User: The target is elongation factor P: MSVITPNQFKRGAKIELDGEPYAVVEYLHIKCGRGGANVRTKVKSLRTGAVIERTFKSDEKIKQPDFEEKEMQYMYSDGEKFYFMDTQSYEQIEIGTDGVGDNYLFMPENIMVSVQIFNGQPIGIDLPNFVELEVTETDPGLKGDTVSGGSKPATVSTGGTVNVPLFINIGDVLKIDTREQIYMERVRTAR

The starting nanobody, numbered sequentially, is: QVQLQESGGGLVQPGGSLRLSCAASGFTISTADMGWFRQAPGKEREFVAASFPRAGRTNYADSVKGRFTISTDNAKNTVYLQMNSLNSGDTAVYYCAAVLTDSGSSGGSILKPYWGQGTQVTVSS

Modelled complex:
Amino acid sequence: MSVITPNQFKRGAKIELDGEPYAVVEYLHIKCGRGGANVRTKVKSLRTGAVIERTFKSDEKIKQPDFEEKEMQYMYSDGEKFYFMDTQSYEQIEIGTDGVGDNYLFMPENIMVSVQIFNGQPIGIDLPNFVELEVTETDPGLKGDTVSGGSKPATVSTGGTVNVPLFINIGDVLKIDTREQIYMERVRTAR
Amino acid sequence: QVQLQESGGGLVQPGGSLRLSCAASGFTISTADMGWFRQAPGKEREFVAASFPRAGRTNYADSVKGRFTISTDNAKNTVYLQMNSLNSGDTAVYYCAAVLTDSGSSGGSILKPYWGQGTQVTVSS
């Protein structure tokens, strides 16, 4: 079991509060006058994504969670759960829709993901920063509309939607930022 | 007791074919994700092929796509690997693996595989 003090905080540090895992997203050291220093901290739940604020004494001992990340390949979904495989051991992890969240909208089969495990239990996944996905639905452009500045929605093969330039066609393959869920560039044109 | 027994390995010339079998007992293969892995001397075990009955599909490593085919015979409770166009890079011990899937769980779960003892495939030069 490891501990950390707020003097050791950096962005992304993992802490356990009330039995739940959090990541430090912001921290500010505050002198409290006579005899003390505090660290005002924003932490994000690794289970729920909720951000809360908590102030710690700078020398407080805070438990670090039993938290690990494991690279796994997405195999398939059965409509309720998502299944991931360790390609060397064949160990599998199943995660429900709550743990995957809206990542499924940009998660093609066979993609390598980071599976997040807390106290030996899978709680979520992180996608690669970028994915390449084919456009399956988009308008050819609005007739006569030149006021909007030249973007339109496009649906990709995994069901997600991104705004794209008007020159994007069905069948184009796009590079997409999975964190912001935005179009970056076209990597291949439709045949 | 869950057991997996591979058979059908042997010595074959380059370009030849073999069919591996994996007889399962202690569970029904139609409810499991059945897979084939291989390990060459001095290398790590690597994925070859899997059958996913819940998804109704199969998956293959890139190195074997178009040459290998996984199939099942539920009446014999046996999974097969048909290997065609074999080359020296296919020389390895081949292992059958099974993951019995969890029914009804709503949370995340870790599923451990069962392994067979392996069967040697050697592609002679």

Advisor: All structures and binding changes here are a model's predictions, not measurements.

User: The first nanobody mutant has tyrosine in place of Val99, aspartate in place of Ser105 and tryptophan in place of Leu111, all in CDR3. Is it predicted to be affinity-enhancing, affinity-reducing or neutral?

Advisor: Affinity-enhancing, as modelled. Tyr99 adds a hydrogen bond to the target's Tyr90 backbone, Trp111 lies against its Tyr83 and Glu94, and Asp105 makes no lasting contact. The binder shifts, trading contacts with the target's Gln88 for new ones with Met85 and Tyr90. The larger rings may cover this strand surface better. All three substitutions carry forward as the running best.

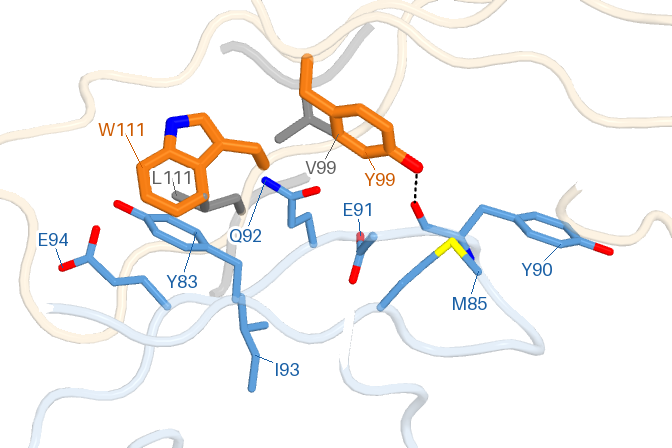
Trp111 and Tyr99 near the target's Tyr83, Tyr90 and Gln92, with old side chains gray, new ones orange and target residues blue. The close-ups each come from a single predicted structure, whose polar contacts are dashed; some don't hold up in repeat predictions, and the text doesn't count them.

User: What do serine in place of Asp33, arginine in place of Gly104 and serine in place of Gly107 do to predicted affinity?

Advisor: They leave it about the same, so none is kept. In CDR1, Ser33 gives up aspartate's hydrogen bonds to the target's Tyr76 and Gln92, which suggests those bonds are dispensable here. Neither new CDR3 residue settles against the target.

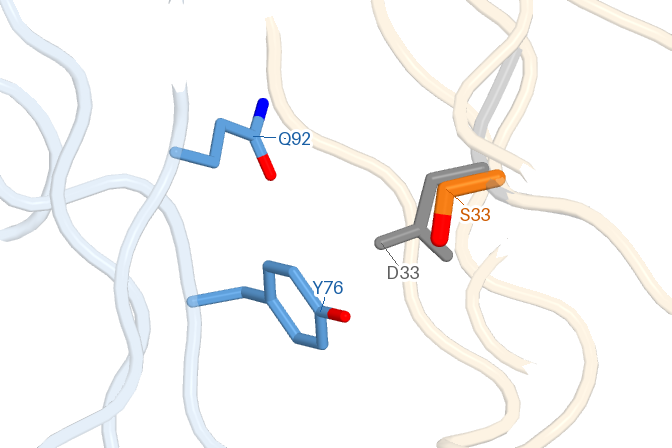
Serine replacing Asp33, near the target's Tyr76 and Gln92.

User: Are lysine in place of Ala55, glutamine in place of Tyr99 and isoleucine in place of Gly108 predicted to strengthen or weaken binding?

Advisor: They are predicted to weaken it greatly. In CDR2, Lys55 gains a salt bridge to the target's Asp78, and Ile108 reaches its Pro122. But Gln99 no longer rests on the target's Gln92, and the binder's Trp111 loses its backbone hydrogen bond to that residue. Loosening CDR3 may outweigh the gains.

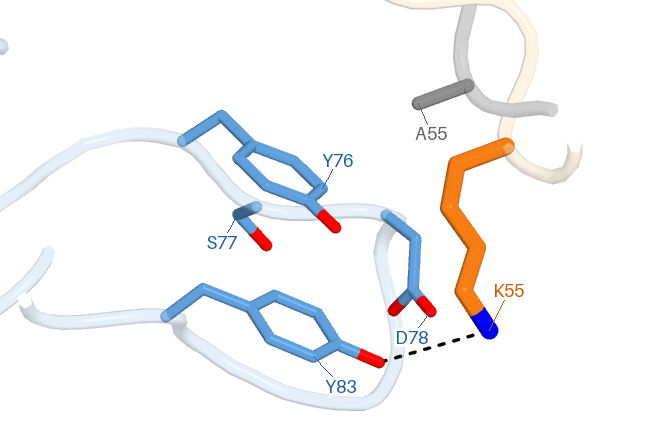
Lysine replacing Ala55, near the target's Tyr76, Asp78 and Tyr83.

User: Do valine in place of Ala55, threonine in place of Ser109 and arginine in place of Trp111 tend to improve or spoil modelled binding?

Advisor: They tend to improve it. Arg111 keeps the backbone pairing with the target's Gln92, adds another hydrogen bond to it and lies against Tyr83. Arginine's long stem and polar tip plausibly suit this mixed aromatic and polar patch. Val55 and Thr109 preserve their predecessors' contacts, though either may contribute. This mutant becomes the running best.

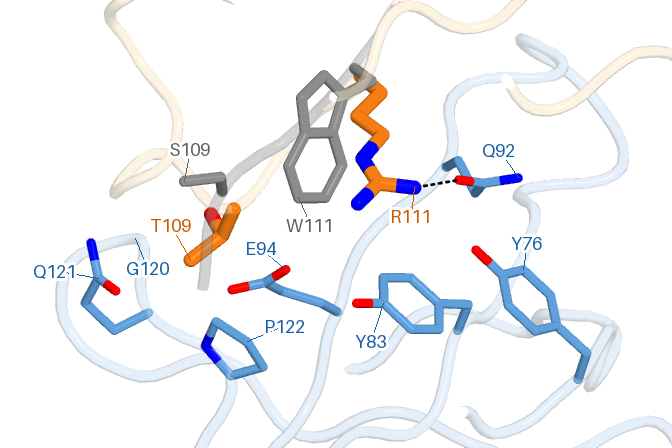
Arg111 and Thr109 near the target's Tyr83, Gln92 and Glu94.

User: How would you classify the predicted effect of tryptophan in place of Arg57, arginine in place of Ile110 and tyrosine in place of Arg111?

Advisor: Strongly affinity-reducing. Trp57 in CDR2 gives up a salt bridge to the target's Glu109, while Arg110 gains one to Glu91. Tyr111 retains only the backbone bond to the target's Gln92, and the lost side-chain contacts there and with Tyr83 may explain part of the drop.

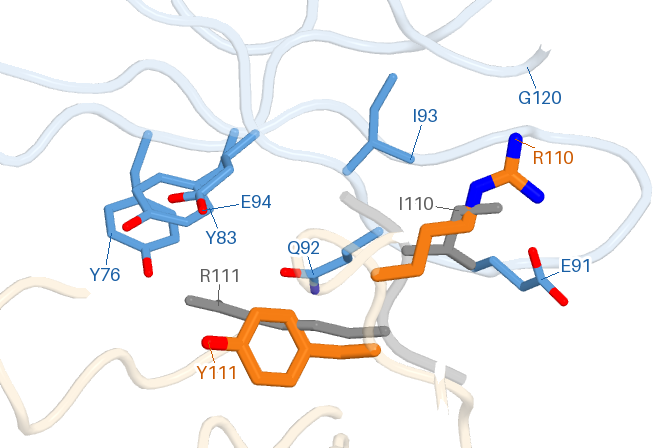
Tyr111 and Arg110 near the target's Tyr83, Glu91 and Gln92.

User: What happens to predicted affinity with proline in place of Gly108, valine in place of Ile110 and arginine in place of Pro113?

Advisor: It falls. Pro108 and Val110 both reach the target's Pro122, but Arg113 exchanges proline's close fit against the target's Tyr90 and Glu91 for hydrogen bonds to the Ser89 and Tyr90 backbone. The binder shifts, and its framework Arg45 leaves Tyr90, suggesting poorer seating.

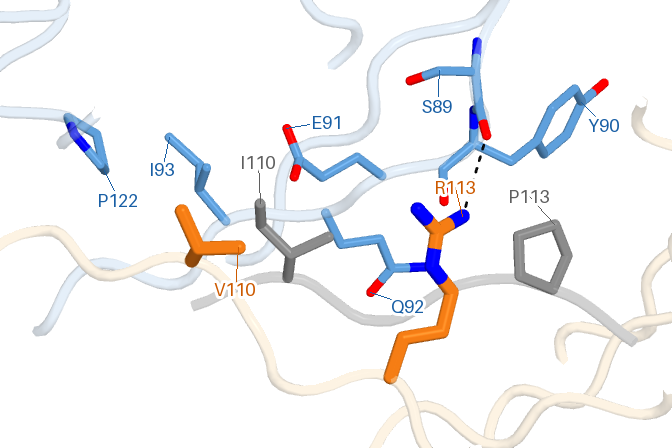
Val110 and Arg113 near the target's Tyr90, Glu91 and Pro122.

User: Should lysine in place of Phe52, glutamate in place of Arg111 and glutamate in place of Pro113 strengthen or weaken predicted binding?

Advisor: They weaken it sharply, and no reliable bound arrangement emerges. The original residues rest on the target's Tyr76, Tyr83 and Tyr90, respectively. Placing two acids near the target's Glu91 and Glu94 could cause repulsion, but there are no dependable contacts to confirm that.

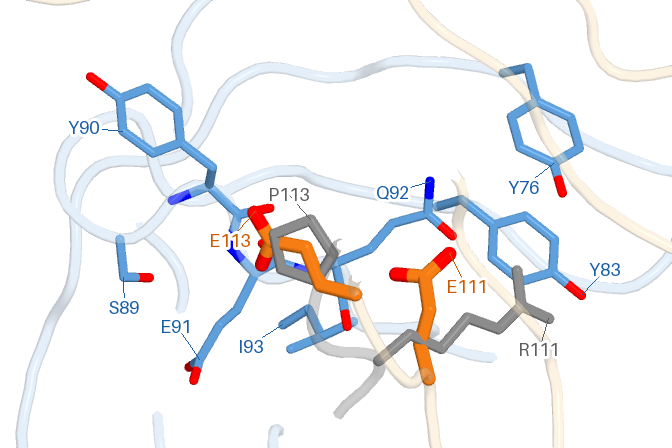
Glu111 and Glu113 laid onto the earlier pose, near the target's Tyr90, Glu91 and Gln92.

User: Is modelled binding improved or spoiled by tyrosine in place of Asp33, lysine in place of Tyr99 and alanine in place of Pro113?

Advisor: Badly spoiled, and the binder's placement is again uncertain. Asp33 normally bonds to the target's Tyr76, while Tyr99 and Pro113 both lean on its Tyr90. Removing both rings may leave that tyrosine poorly covered.

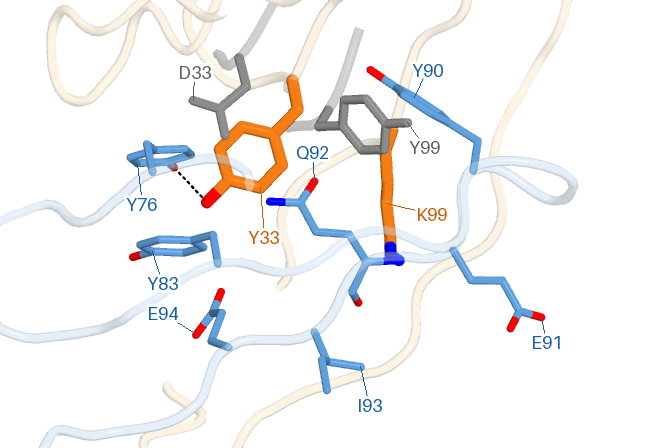
Lys99 and Tyr33 near the target's Tyr76, Tyr90 and Gln92.

User: Which predicted class fits isoleucine in place of Arg54, glutamine in place of Arg57 and threonine in place of Ile110?

Advisor: Neutral, so the running best stands. CDR2 loses Arg54's hydrogen bond to the target's Tyr76 and Arg57's salt bridge to its Glu109, while Thr110 still touches its Glu91. Neither arginine appears essential, perhaps because exposed polar contacts compete with water.

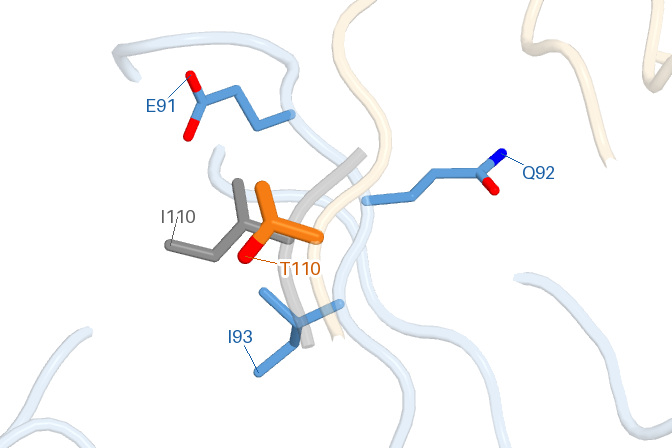
Threonine replacing Ile110, near the target's Glu91 and Ile93.

User: What do glutamine in place of Arg54, glutamine in place of Asn59 and glycine in place of Ser106 do to predicted affinity?

Advisor: They reduce it. Gln54 loses the bond to the target's Tyr76, but so does isoleucine in the neutral mutant. In CDR2, Gln59 keeps asparagine's bonds to the target's Met75 and Asn110 and adds further contacts, while position 106 hardly touches the target either way. The contacts don't explain this decline.

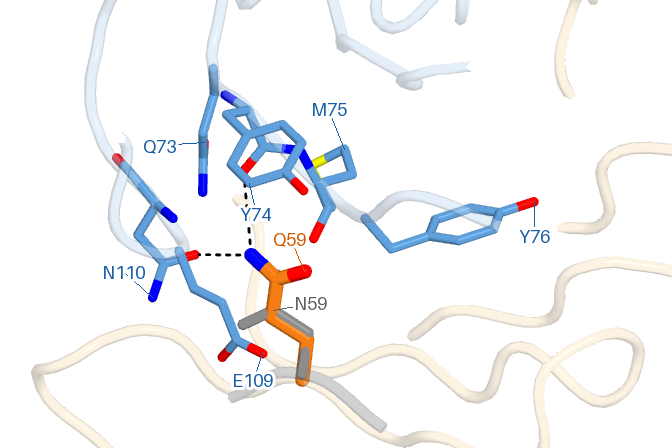
Glutamine replacing Asn59, near the target's Tyr74, Met75 and Asn110.

User: Are asparagine in place of Asp33, alanine in place of Val55 and serine in place of Lys112 predicted to strengthen or weaken binding?

Advisor: They are predicted to weaken it. Asn33 leaves the target's Tyr76, Ala55 keeps valine's contacts, and Ser112 reduces a salt bridge with the target's Glu91 to a hydrogen bond. The binder's Arg111 also loses contacts with the target's Tyr83 and Gln92. Since serine is tolerated at 33, the CDR3 losses seem likelier causes.

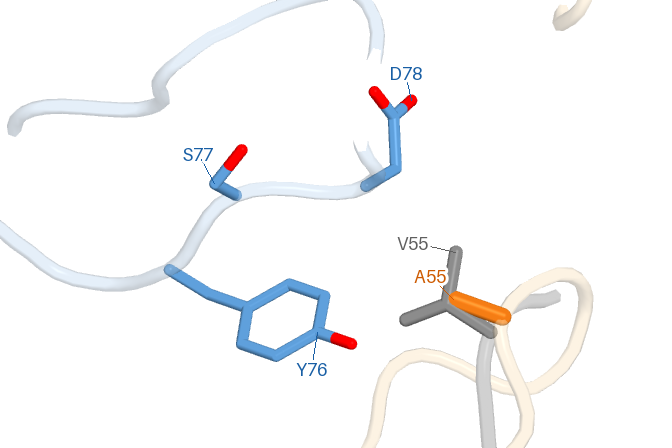
Alanine replacing Val55, near the target's Tyr76 and Asp78.

User: Do histidine in place of Arg54, tryptophan in place of Tyr99 and threonine in place of Ser106 tend to improve or spoil modelled binding?

Advisor: They seem to do neither and are not kept. His54 still bonds to the target's Tyr76, and Thr106 stays clear of the target. Trp99 preserves the bond to the target's Tyr90 backbone and lies against Met85 and Gln92, so another large aromatic that donates a hydrogen bond apparently serves.

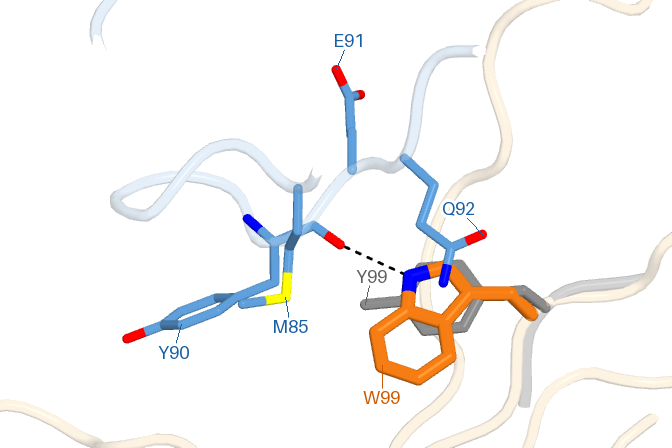
Tryptophan replacing Tyr99, near the target's Met85, Tyr90 and Gln92.

User: How would you classify predicted affinity with leucine in place of Asp33, serine in place of Thr58 and glutamate in place of Pro113?

Advisor: Much reduced, with no trustworthy model of the complex. Thr58 in CDR2 only grazes the target, so the other substitutions are more suspect. Leucine cannot make aspartate's bond to the target's Tyr76, and glutamate would replace a snug ring with negative charge beside the target's Glu91.

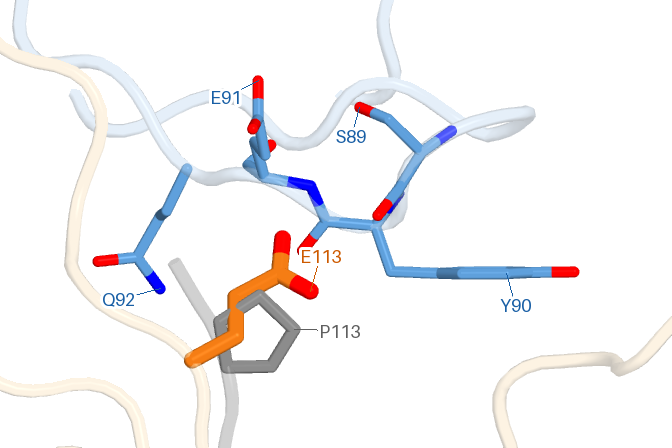
Glu113 laid onto the earlier pose, near the target's Tyr90 and Glu91.

User: What happens to predicted affinity with threonine in place of Ser106, threonine in place of Gly108 and tyrosine in place of Ile110?

Advisor: It stays about level, and the running best remains. Neither threonine holds a contact, and Tyr110 rests on the target's Ile93 instead of its Glu91. This stretch of CDR3 seems fairly permissive.

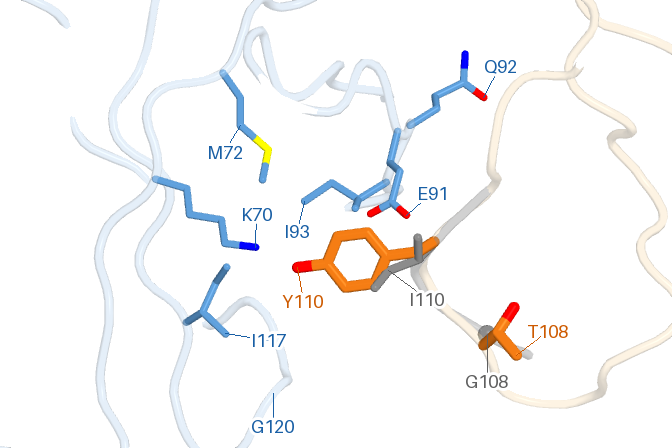
Tyr110 and Thr108 near the target's Glu91, Ile93 and Gly120.

User: Should lysine in place of Phe52, leucine in place of Tyr99 and glutamine in place of Arg111 strengthen or weaken predicted binding?

Advisor: They weaken it greatly. Lys52 in CDR2 still lies against the target's Tyr76, but Leu99 cannot bond to its Tyr90 backbone, and Gln111 only brushes its Glu91 and Gln92. The binder's Asp33 and Arg45 lose hydrogen bonds too. A weaker hold on the target strand containing Tyr90 and Gln92 is a plausible cause.

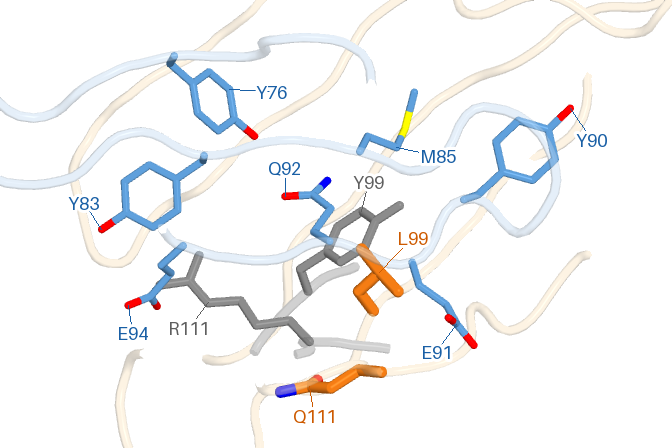
Gln111 and Leu99 near the target's Tyr83, Tyr90 and Gln92.

User: Is modelled binding improved or spoiled by valine in place of Asp33, serine in place of Thr109 and lysine in place of Pro113?

Advisor: Severely spoiled, with no dependable placement. Serine at 109 pairs with the target's Glu94 backbone in earlier designs, so suspicion falls on Val33 and Lys113. Every replacement of Pro113 so far accompanies a decline, whatever its charge, hinting that proline's shape or rigidity matters.

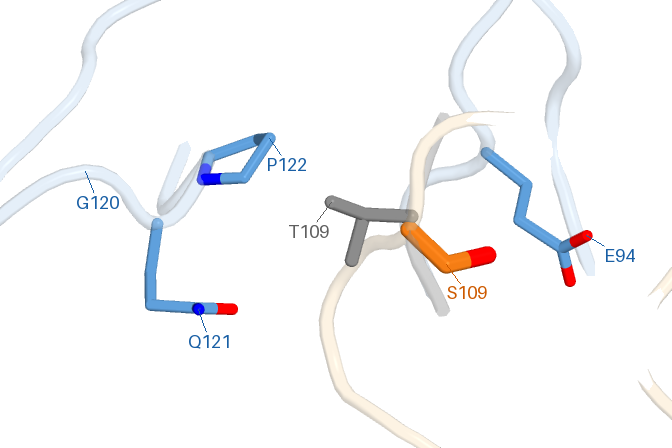
Serine replacing Thr109, near the target's Glu94 and Pro122.

User: Which predicted class fits tyrosine in place of Arg54, tyrosine in place of Asn59 and arginine in place of Lys112?

Advisor: Strongly affinity-reducing. Arg112 preserves the salt bridge to the target's Glu91, and Tyr54 moves from its Tyr76 to Asp78. Tyr59 loses asparagine's bonds to the target's Met75 and Asn110, while the binder's framework Phe37, Phe47 and Tyr60 also lose contacts. The ring at 59 may be too bulky for this edge.

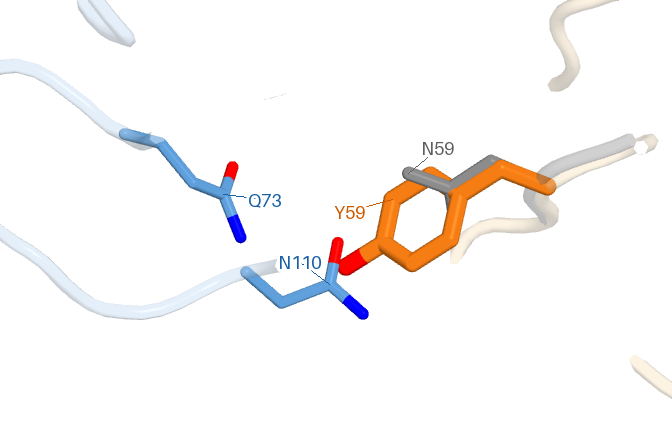
Tyrosine replacing Asn59 near the target's Gln73 and Asn110, with the old binder laid onto the new pose.

User: What do lysine in place of Arg54, valine in place of Tyr99 and phenylalanine in place of Arg111 do to predicted affinity?

Advisor: They reduce it. Lys54 bonds to the target's Tyr83 instead of Tyr76. Val99 loses the bond to the target's Tyr90 backbone, and Phe111 keeps the backbone pairing with its Gln92 but loses arginine's extra bond and the Tyr83 contact. The binder regains its starting contacts with the target's Gln88, suggesting that the residue at 99 helps set its position.

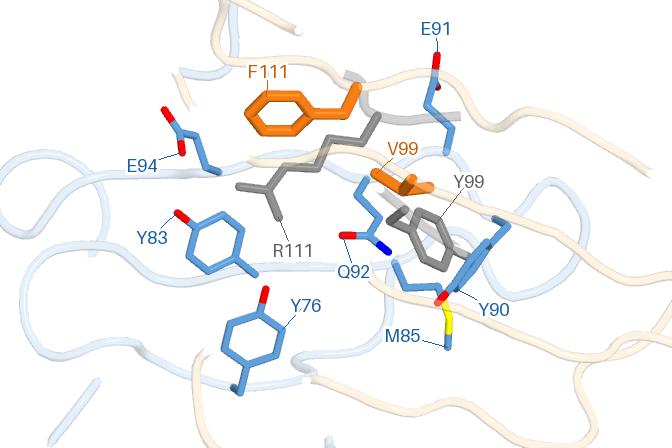
Phe111 and Val99 near the target's Tyr83, Tyr90 and Gln92.

User: Which design is best overall?

Advisor: The fourth mutant, which carries Val55, Tyr99, Asp105, Thr109 and Arg111. It has a confidently modelled interface and is predicted to bind far better than the start.

Its sequence is: QVQLQESGGGLVQPGGSLRLSCAASGFTISTADMGWFRQAPGKEREFVAASFPRVGRTNYADSVKGRFTISTDNAKNTVYLQMNSLNSGDTAVYYCAAYLTDSGDSGGTIRKPYWGQGTQVTVSS

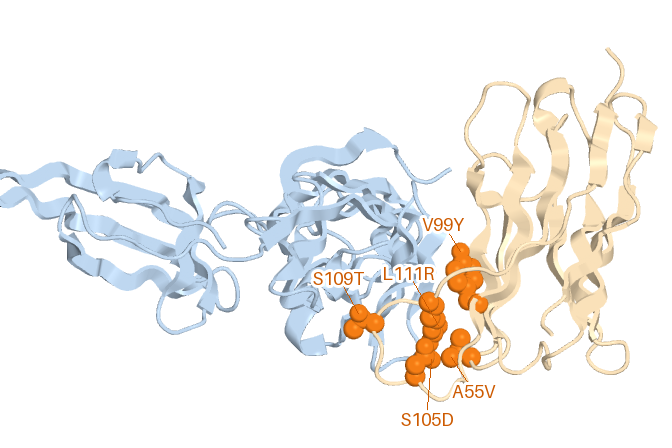
The whole final complex, with the target pale blue, the binder pale orange and side chains that differ from the start as orange spheres.

User: What does this target want from a binder?

Advisor: The predictions favor a firm hold on the target's strand from Tyr90 to Glu94, though no substitution is tested alone. On the binder, that means tyrosine or tryptophan at 99 to bond to the target's Tyr90 backbone, arginine at 111 to engage its Tyr83 and Gln92, a positive charge at 112 facing its Glu91, and proline at 113. Binder residues 109 and 111 supply backbone pairing, while framework Phe37, Arg45 and Trp115 surround the target's Tyr90.

Alongside that strand, the favored binders keep Phe52 against the target's Tyr76, a small polar residue at 33, and compact Asn59 bonded to the target's Met75 and Asn110. Binder positions 54, 57, 110 and the CDR3 tip allow more variety. The predictions discourage replacing Pro113, putting a nonaromatic residue at 99, enlarging Asn59 or adding acids near the target's Glu91, and a new salt bridge is no guarantee of improvement.